A minibinder against EssB/YukC, edit by edit

The target is the type VII secretion protein EssB/YukC from Bacillus, possibly just one domain of it.

Target sequence: MQTDPQYFLFWIHIGQGNSKEALDIARVLGDDRYIFTALVAYRNEIQNDDSLSAEEKQKQLDPIIKEMAKYEEKETTETSTNDSSD

Starting binder, 75 residues: SEKAKELLEEYKEKAEEAKELIEKGKLPEAEKVLVELMKILMKLVIKEKVDPDKAAIILRALAKYIYEYIKKASQ

The predicted pose of the binder on its target:
């Protein structure tokens, strides 16, 4: 197995404060763990961006929070009435 | 919370392991440990409801170490 340089570039971007670039890498990798990690970092970066008005922050945060909530839905998926026996 | 505290300790142990592997040049092994860290981060935020901003602090500290180490090594 070969380590793809994109995996370490992901971490470098987060360390540089370029969490949007890390998120772009995570989407190319297609790995939910990288995507969620980048969303956490990017959310925090936007929250702390003093150059953005409260309105601008909310516009940028809304899609991020919405996407993070998708992972919460996966963790709370209802399977209590499962009659499928495959 | 007790479960969140346990996950944070596990995160800390894995972070130190990843740093050591990176310093030894064992990058494939380090990446496997970093994957485990991301799984722990997801549990902290999603299941244990840890504040994402607090999670971001510990995440960025590790990422900053990695960036600075690689930058120094490339001089």
């Amino acid at each position: 197995m070969q380590t793809d340089p994109q995996y370490f570039l992901f971490w470098i971007h987060i360390g540089q404060g370029n969490s949007k670039e890390a998120l772009d890498i995570a989407r190319v990798l297609g790995d939910d763990r990288y995507i969620f990690t980048a969303l956490v970092a990017y959310r925090n970066e936007i929250q702390n961006d003093d150059s953005l008005s409260a309105e601008e922050k909310q516009k940028q945060l809304d899609p991020i929070i919405k996407e993070m909530a998708k992972y919460e839905e996966k963790e709370t998926t209802e399977t209590s009435t499962n009659d499928s026996s495959d | 919370s007790e479960k969140a505290k346990e996950l944070l300790e596990e995160y800390k142990e894995k972070a130190e392991e990843a740093k050591e592997l990176i310093e030894k040049g064992k990058l494939p092994e380090a990446e496997k440990v970093l994957v485990e860290l991301m799984k722990i981060l997801m549990k902290l935020v999603i299941k244990e409801k840890v504040d994402p901003d607090k999670a971001a602090i510990i995440l960025r500290a590790l990422a900053k170490y990695i960036y600075e180490y690689i930058k120094k090594a490339s001089q």

Every structure and every change in binding described here is computed, not measured: the comparisons reflect how favorably a structure prediction model rates each variant's interface.

1. The first trial makes one edit, p.Leu62Ile, on the binder's helix 3. In the starting design, which is the first baseline, Leu62 only grazes the target's Trp11. Judged against the baseline, p.Leu62Ile is predicted to confer no real change in binding. Ile62 grazes Trp11 just as lightly. Elsewhere, binder Lys49 gains a salt bridge with target Glu72, while Val35 no longer packs on Arg33 and Arg60 loses a hydrogen bond to the backbone of Ala41. Swapping one greasy side chain for another of equal size at a lightly used spot probably matters little. The baseline stays as it was.

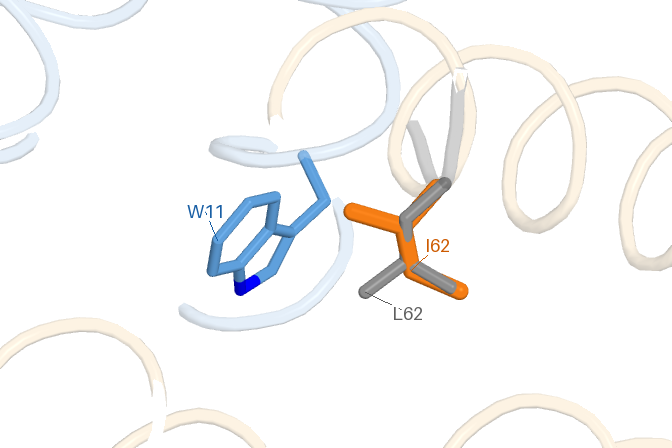
Close-up of p.Leu62Ile near target Trp11, with the old side chain in gray, the new one in orange and the target's residue in blue. In every panel, a dashed line is a polar contact in that particular model; a bond that most other predictions lack is treated as absent in the text.

2. This trial makes p.Glu31His on helix 2. Glu31 packs against target Tyr7 and hydrogen-bonds to Tyr34. The predicted consequence for complex formation is no clear difference. His31 keeps both contacts and also packs on Phe8 and Tyr34. Its ring offers more surface to these aromatic neighbors, but it remains polar, which may be why the extra contacts bring no predicted gain. The edit is not carried forward.

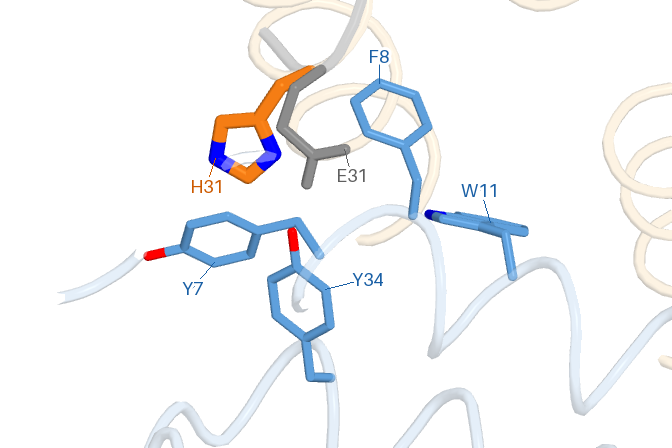
Close-up of p.Glu31His beside target Tyr7, Phe8 and Tyr34.

3. Four edits arrive together: p.Ile22Leu/p.Leu34Tyr/p.Lys39Leu/p.Leu41Ser. Ile22, on helix 1, packs on target Phe8. The other three sit on helix 2, where Leu34 packs on Trp11, Leu41 packs on Thr37, and Lys39 lies against Arg33, a residue of like charge. The variant is predicted to bind the target far less tightly than the baseline. Leu22 and Ser41 have no steady target contact, Tyr34 only brushes Phe8 and Trp11, and Leu39 still packs on Arg33. The lost greasy contacts are a likely cause, though the trial cannot say which edit matters most. The baseline stands.

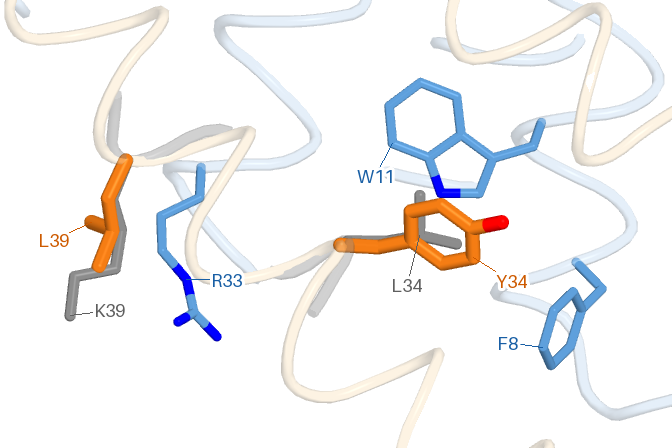
Close-up of p.Leu34Tyr and p.Lys39Leu near target Phe8, Trp11 and Arg33.

4. The next set is p.Leu7Ile/p.Lys39Glu/p.Ile46Leu/p.Leu62Ile. Leu7, on helix 1, has no steady target contact, and Leu62 grazes Trp11. On helix 2, Lys39 lies against the like-charged Arg33, and Ile46 packs on Phe36, Tyr71, Glu72 and Glu75. The binder bearing these edits is predicted to outperform the baseline. Glu39 now forms a salt bridge with Arg33, while positions 7, 46 and 62 keep essentially the contacts they had. Replacing a like charge with an opposite one is the most visible change, but the four edits were not separated. All four are carried into the new baseline.

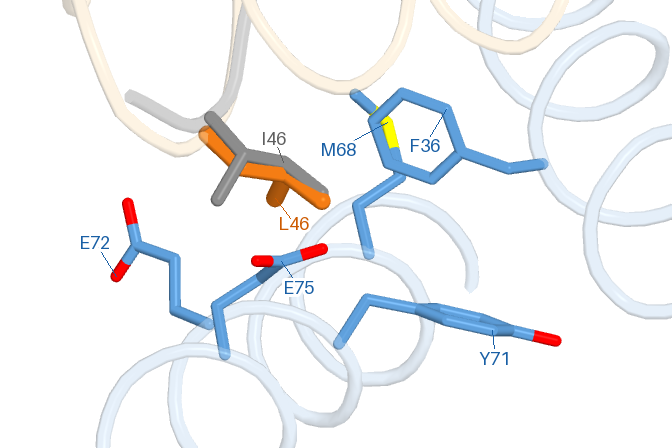
Close-up of p.Ile46Leu against target Phe36, Tyr71, Glu72 and Glu75.

5. This trial combines p.Val35Phe/p.Met42Glu/p.Arg60Ser/p.Tyr67Val. On helix 2, Val35 packs on target Arg33, and Met42 on Arg33, Phe36 and Tyr71. On helix 3, Arg60 hydrogen-bonds to Asn44 and Tyr67 packs on Ile12 and Gln16. The variant is predicted to engage the target far less strongly than the baseline does. The modeled pose itself changes: Phe35 barely reaches Thr3, Glu42 moves to Tyr34, Ser60 lies on Ile12 and Gly15, and Val67 has no steady contact. Putting a charge where Met42 met greasy surface may contribute, but the set cannot be untangled. None of it is kept.

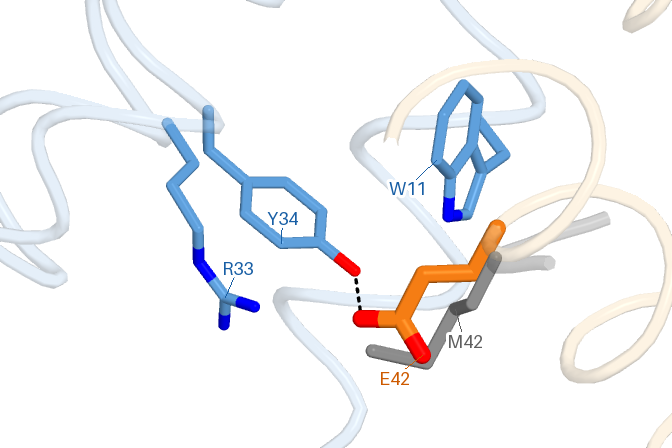
Close-up of p.Met42Glu near target Arg33 and Tyr34, with the old binder laid onto the variant's pose.

6. Here the edits are p.Leu27Ile/p.Leu34Tyr/p.Glu39Lys/p.Ile66Lys. On helix 2, Leu27 packs on target Phe8, Leu34 on Trp11, and Glu39 pairs with Arg33. Ile66, on helix 3, packs on Phe8 and Trp11. Together the edits appear strongly detrimental to predicted binding. Ile27 loses its steady contact, Tyr34 still packs on Trp11, Lys39 again faces Arg33 with a like charge, and Lys66 keeps Trp11 but not Phe8. Two new positive charges, one beside an arginine and one among aromatics, are plausible culprits, not proven ones. The baseline is unchanged.

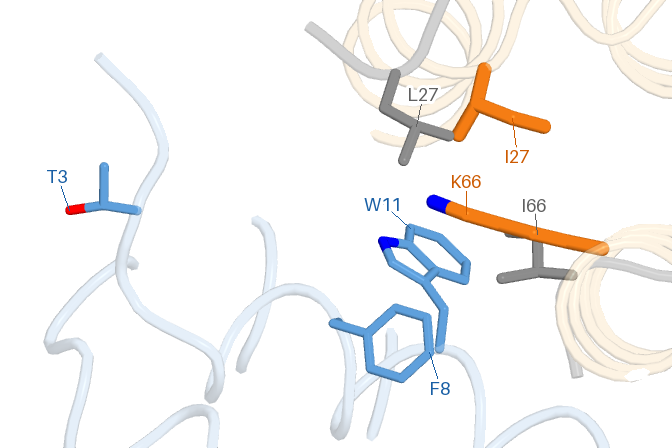
Close-up of p.Ile66Lys and p.Leu27Ile around target Phe8 and Trp11.

7. Trial seven brings p.Met38Gln/p.Met42Val/p.Asp53Glu/p.Ala63Gln. On helix 2, Met38 packs on target Trp11, Arg33, Tyr34 and Thr37, and Met42 on Arg33, Phe36 and Tyr71. On helix 3, Asp53 hydrogen-bonds to Asn44 and Ala63 packs on Trp11 and Ile14. Judged against the baseline, the set is predicted to confer greatly diminished binding. The pose changes again: Gln38 sits on Tyr7 and Phe8, Val42 on Arg33 and Tyr34, and Glu53 and Gln63 make only light contacts. Polar glutamines in two greasy spots may be part of the reason. The baseline remains.

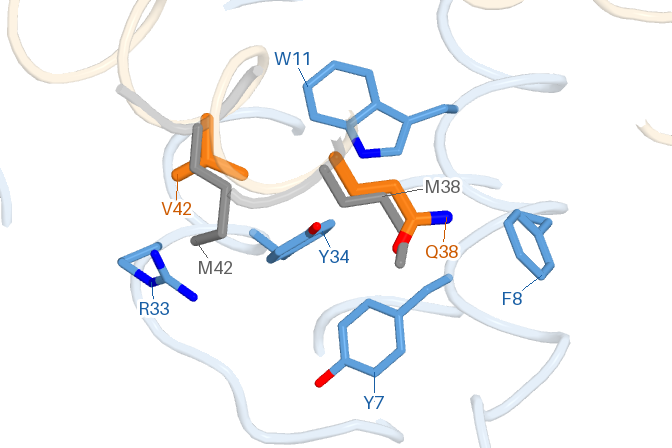
Close-up of p.Met38Gln and p.Met42Val near target Tyr7, Phe8, Arg33 and Tyr34, with the old binder laid onto the variant's pose.

8. This set is p.Pro28Lys/p.Glu39Lys/p.Leu41Met/p.Ala63Ile. On helix 2, Pro28 just touches target Thr3, Glu39 pairs with Arg33, and Leu41 packs on Thr37 and Val40. On helix 3, Ala63 packs on Trp11 and Ile14. The predicted consequence for complex formation is a large loss. The model cannot settle on a reliable placement for this variant, so there are no new contacts to interpret. Losing the charge pairing at position 39 or crowding position 63 could each contribute, but nothing here tells them apart. No edit is retained.

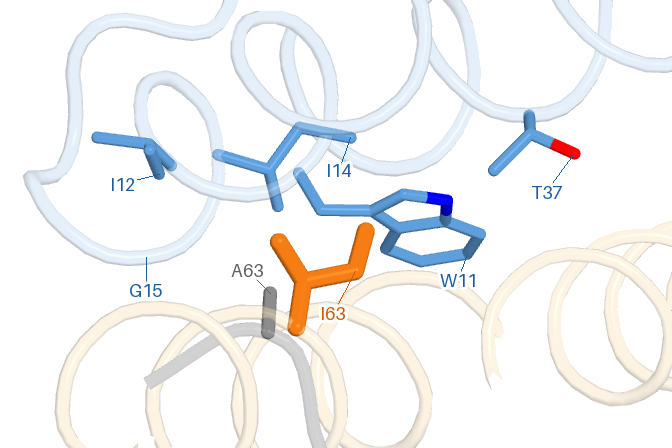
Close-up of p.Ala63Ile near target Trp11 and Ile14, with the variant laid onto the earlier design's pose.

9. Two helix 2 edits follow, p.Val35Ile/p.Leu46Tyr. Val35 packs on target Arg33, and Leu46 on Phe36, Tyr71, Glu72 and Glu75. The variant is predicted to bind the target less tightly than the baseline. Ile35 keeps its contact with Arg33, whereas Tyr46 keeps Tyr71, Glu72 and Glu75 but gives up Phe36. The lost greasy contact with Phe36 may explain the drop, though Ile35 cannot be cleared. The baseline holds.

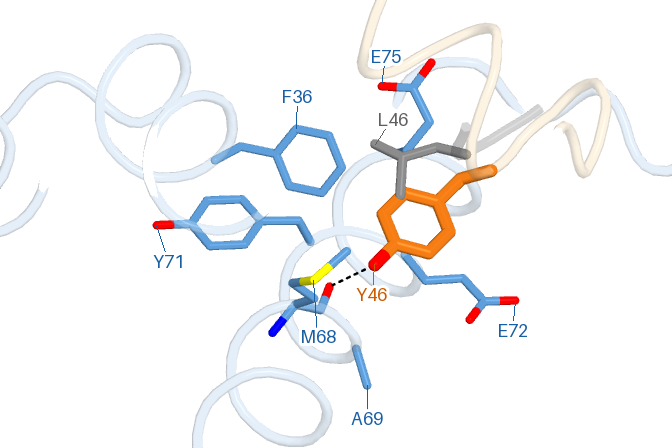
Close-up of p.Leu46Tyr near target Phe36, Tyr71, Glu72 and Glu75.

10. A single edit, p.Arg60Lys, is tried on helix 3, where Arg60 hydrogen-bonds to target Asn44. The binder bearing it is predicted to perform like the baseline. Lys60 packs on Ala41 and Asn44 and forms a salt bridge with Glu45. One positive side chain replaces another, and the new charge pairing may make up for the lost hydrogen bond. The arginine stays in the baseline.

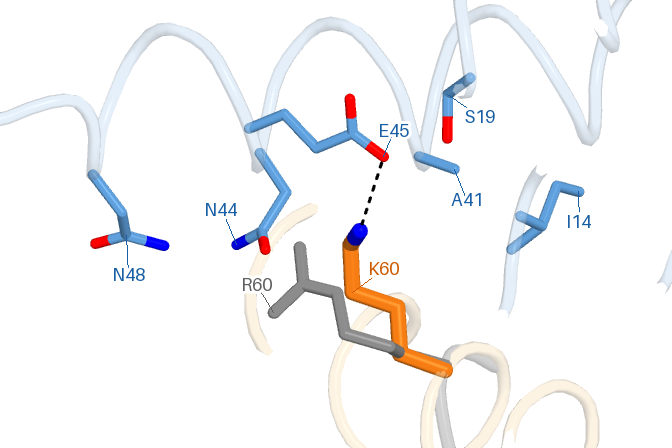
Close-up of p.Arg60Lys near target Ala41, Asn44 and Glu45.

11. The same edit returns with a neighbor on helix 3, as p.Arg60Lys/p.Lys64Asn. Arg60 hydrogen-bonds to target Asn44, and Lys64 only skims Gly15. The variant is predicted to engage the target about as strongly as the baseline does. Lys60 packs on Asn44 and again pairs with Glu45, while Asn64 skims Gly15 as before. With so little contact at position 64, the loss of its charge probably costs little. Neither edit is adopted.

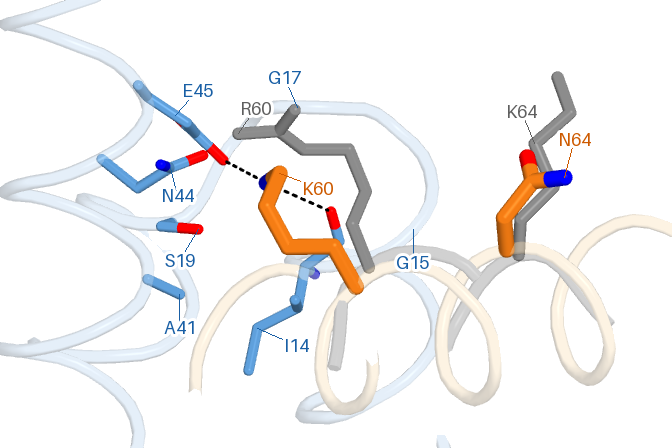
Close-up of p.Arg60Lys and p.Lys64Asn near target Gly15, Asn44 and Glu45.

12. Two helix 3 residues are trimmed together, p.Ala63Gly/p.Ile66Val. Ala63 packs on target Trp11 and Ile14, and Ile66 on Phe8 and Trp11. The pair appears beneficial to predicted binding. Gly63 makes only light contact with Trp11, Ile12 and Gly15, and Val66 packs on Trp11 and Ile12. Nearby, Ile62 now packs on Trp11 and Arg60 on Gly15, while Leu41 trades Val40 for Phe36. Smaller side chains may ease crowding around Trp11, but the two edits are not separated. Both enter the new baseline.

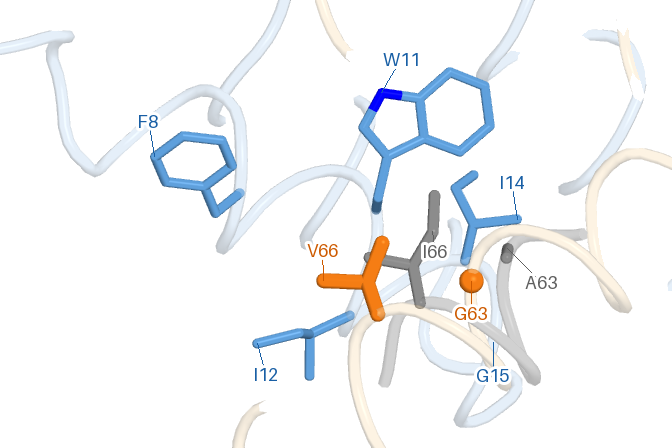
Close-up of p.Ile66Val and p.Ala63Gly near target Phe8, Trp11, Ile12 and Ile14.

13. The next pair, also on helix 3, is p.Leu59Phe/p.Arg60Ser. Leu59 packs on target Trp11, Thr37 and Val40, while Arg60 packs on Gly15 and hydrogen-bonds to Asn44. Judged against the baseline, the pair is predicted to confer much weaker binding. Phe59 keeps Trp11 and Thr37 but not Val40, and Ser60 merely brushes Ile14 and Gly15. Serine is short and uncharged, so it cannot replace what arginine offers, though the bulkier Phe59 may share the blame. The baseline is kept.

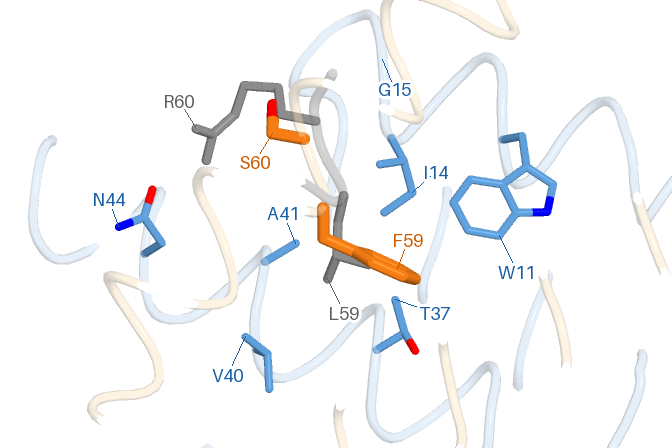
Close-up of p.Leu59Phe and p.Arg60Ser near target Trp11, Thr37, Val40 and Asn44.

14. In the updated design, p.Arg60Lys is tested alone once more. Arg60 now packs on target Gly15 as well as hydrogen-bonding to Asn44. The predicted consequence for complex formation is again no clear difference. This time Lys60 only grazes Ile14 and Gly15, with no salt bridge. The contacts alone would suggest a loss, so they do not explain the result; the retained positive charge may help. The arginine remains.

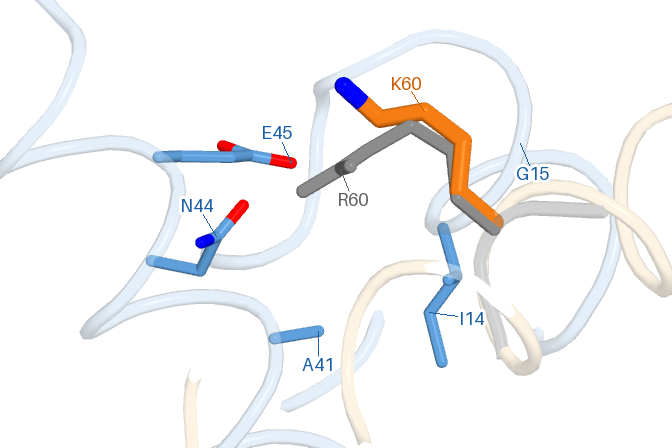
Close-up of p.Arg60Lys near target Gly15, Asn44 and Glu45.

15. This trial pairs p.Glu31Arg on helix 2 with p.Val66Trp on helix 3. Glu31 packs on target Tyr7 and hydrogen-bonds to Tyr34, and Val66 packs on Trp11 and Ile12. The variant is predicted to bind the target less tightly than the baseline. Arg31 leaves both tyrosines for Met1, while Trp66 packs on Met1, Phe8 and Trp11. Meanwhile, Leu27 loses Phe8, Leu34 loses Trp11 and Val35 loses Arg33. The large tryptophan may displace these neighbors, but the arginine could matter too. Neither edit goes forward.

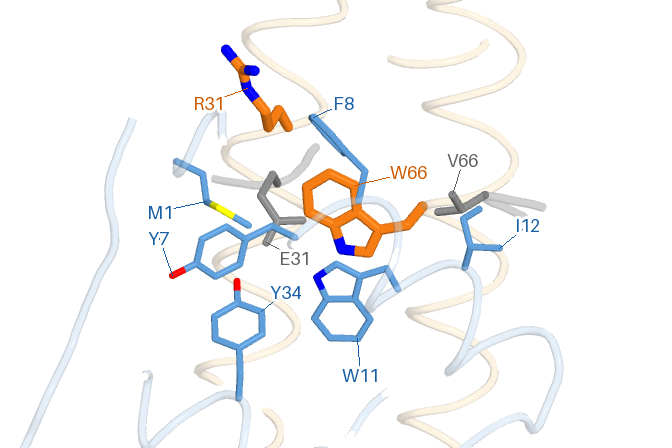
Close-up of p.Val66Trp and p.Glu31Arg near target Met1, Tyr7, Phe8, Trp11 and Tyr34.

16. Position 31 is edited alone, p.Glu31Leu. As before, Glu31 packs on target Tyr7 and hydrogen-bonds to Tyr34. The binder bearing the edit is predicted to outperform the baseline. Leu31 gives up the hydrogen bond but packs on Thr3, Tyr7 and Phe8. Val35 also gains contact with Tyr34, and Met38 with Phe10. A greasy side chain likely suits this aromatic patch better than a charged one, and here the credit belongs to a single edit. Leu31 joins the new baseline.

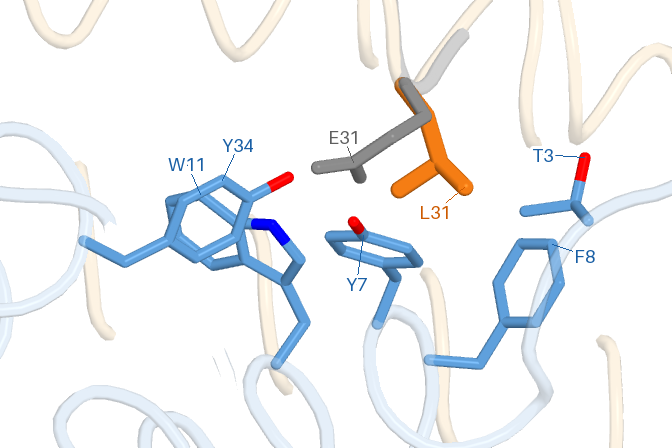
Close-up of p.Glu31Leu near target Thr3, Tyr7, Phe8 and Tyr34.

17. The edits here are p.Leu31Gln on helix 2 and p.Leu59Ile on helix 3. Leu31 packs on target Thr3, Tyr7 and Phe8, and Leu59 on Trp11, Thr37 and Val40. The variant is predicted to engage the target less strongly than the baseline does. Gln31 keeps Tyr7 and Phe8 and hydrogen-bonds to Tyr34, but drops Thr3; Ile59 keeps all its contacts. Val35, Met38 and Leu41 each lose an aromatic contact. A polar side chain at position 31 is the likelier cause, though not an isolated one. The baseline stays.

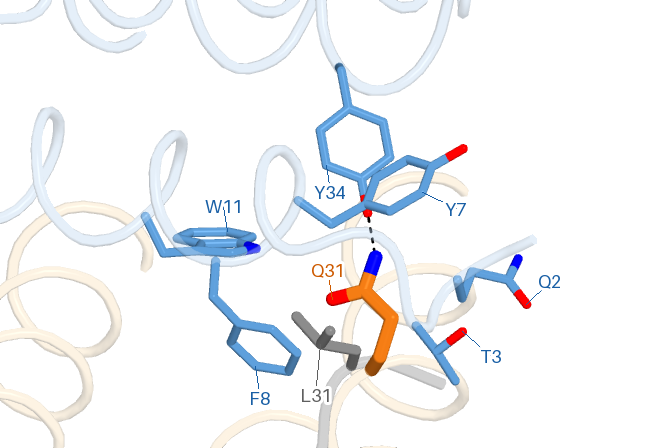
Close-up of p.Leu31Gln near target Thr3, Tyr7, Phe8 and Tyr34.

18. Four edits are combined: p.Leu34Glu/p.Asp53Glu/p.Ala56Leu/p.Lys64Arg. Leu34, on helix 2, packs on target Trp11. On helix 3, Asp53 hydrogen-bonds to Asn44, Ala56 packs on Asn44 and Lys64 on Gly15. Taken together, the edits appear inconsequential for predicted binding. Glu34 packs on Trp11 and hydrogen-bonds to it, Glu53 and Arg64 keep their predecessors' contacts, and Leu56 reaches Val40 and Ala41 as well as Asn44. Elsewhere, Leu31 loses Thr3, Leu41 loses Phe36 and Met42 loses Tyr71, so gains and losses may cancel. The baseline is retained.

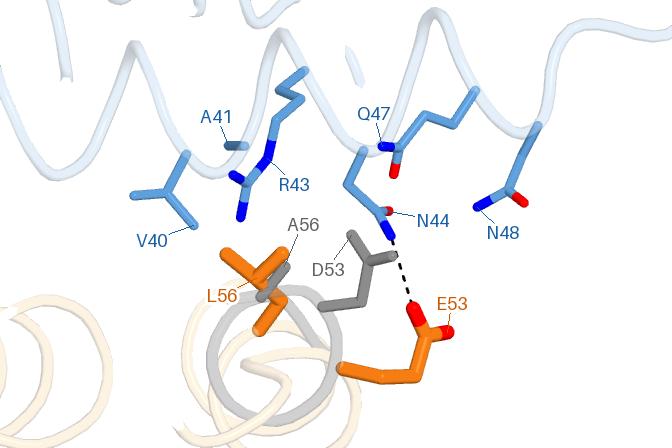
Close-up of p.Ala56Leu and p.Asp53Glu near target Val40, Ala41 and Asn44.

19. This set is p.Leu31Glu/p.Met38Gln/p.Leu46Ile/p.Tyr67Phe. On helix 2, Leu31 packs on target Thr3, Tyr7 and Phe8; Met38 on Phe10, Trp11, Arg33, Tyr34 and Thr37; and Leu46 on Phe36, Tyr71, Glu72 and Glu75. Tyr67, on helix 3, packs on Ile12 and Gln16. Judged against the baseline, the set is predicted to confer diminished binding. Glu31 regains the hydrogen bond to Tyr34 but loses Thr3 and Phe8. Gln38 gains hydrogen bonds to Thr37 and the backbone of Tyr34 but loses Phe10, Ile46 loses Glu75, and Phe67 loses Gln16. The added polar contacts probably do not repay the lost greasy ones. The baseline is unchanged.

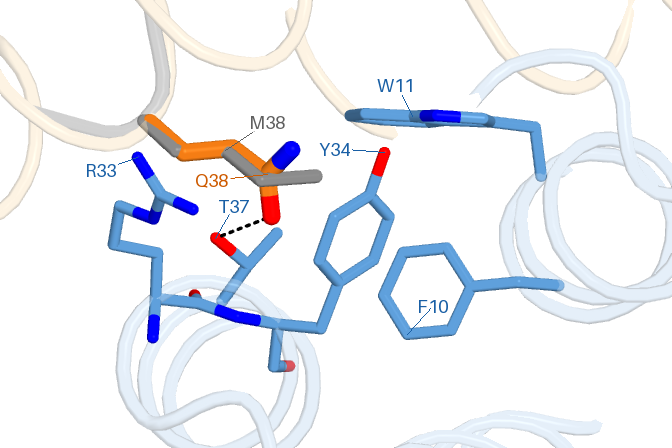
Close-up of p.Met38Gln near target Phe10, Trp11, Arg33, Tyr34 and Thr37.

The best design overall is therefore the one set by p.Glu31Leu. It differs from the start by p.Leu7Ile, p.Glu31Leu, p.Lys39Glu, p.Ile46Leu, p.Leu62Ile, p.Ala63Gly and p.Ile66Val, and its predicted binding is far better than the starting design's.

Final binder: SEKAKEILEEYKEKAEEAKELIEKGKLPEALKVLVELMEILMKLVLKEKVDPDKAAIILRAIGKYVYEYIKKASQ

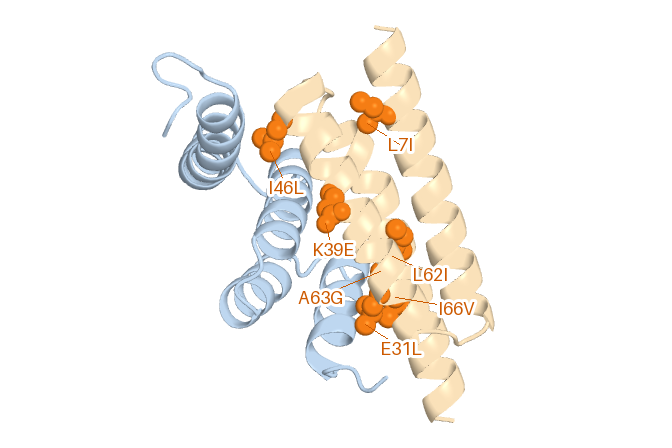
The whole final complex, with the target in pale blue, the binder in pale orange and the side chains that differ from the start as orange spheres.

What does this target want from a binder? The predictions favor two helices that cover its aromatic surface with greasy side chains. On helix 2, Leu27, Leu31, Leu34, Val35, Met38, Leu41, Met42, Val45 and Leu46 meet Phe8, Trp11, Tyr34, Phe36 and their neighbors. On helix 3, Leu59, Ile62, Val66 and Tyr67 cover Trp11, Ile12 and Gln16.

The clearest lesson is at position 31, where leucine alone improves on glutamate, histidine alone changes nothing, and arginine, glutamine and a return to glutamate appear only in weaker combinations. Methionine looks preferable to glutamine at position 38, where hydrogen bonds did not rescue either weaker set. Position 34 is less clear: tyrosine appears only in much weaker sets, yet glutamate is tolerated in one neutral set.

Charge matters at the edges. Glutamate at position 39 suits target Arg33, and lysine there is best avoided, although every test came with other edits. At position 60, arginine and lysine are interchangeable, while serine appears only in much weaker sets. Asp53 hydrogen-bonds to Asn44, and Lys49 pairs with Glu72.

Around Trp11, the predictions favor small residues at position 63 and a modest greasy one at 66. Glutamine or isoleucine at 63, and lysine or tryptophan at 66, appear only in weaker sets, so these remain cautions, not proven rules.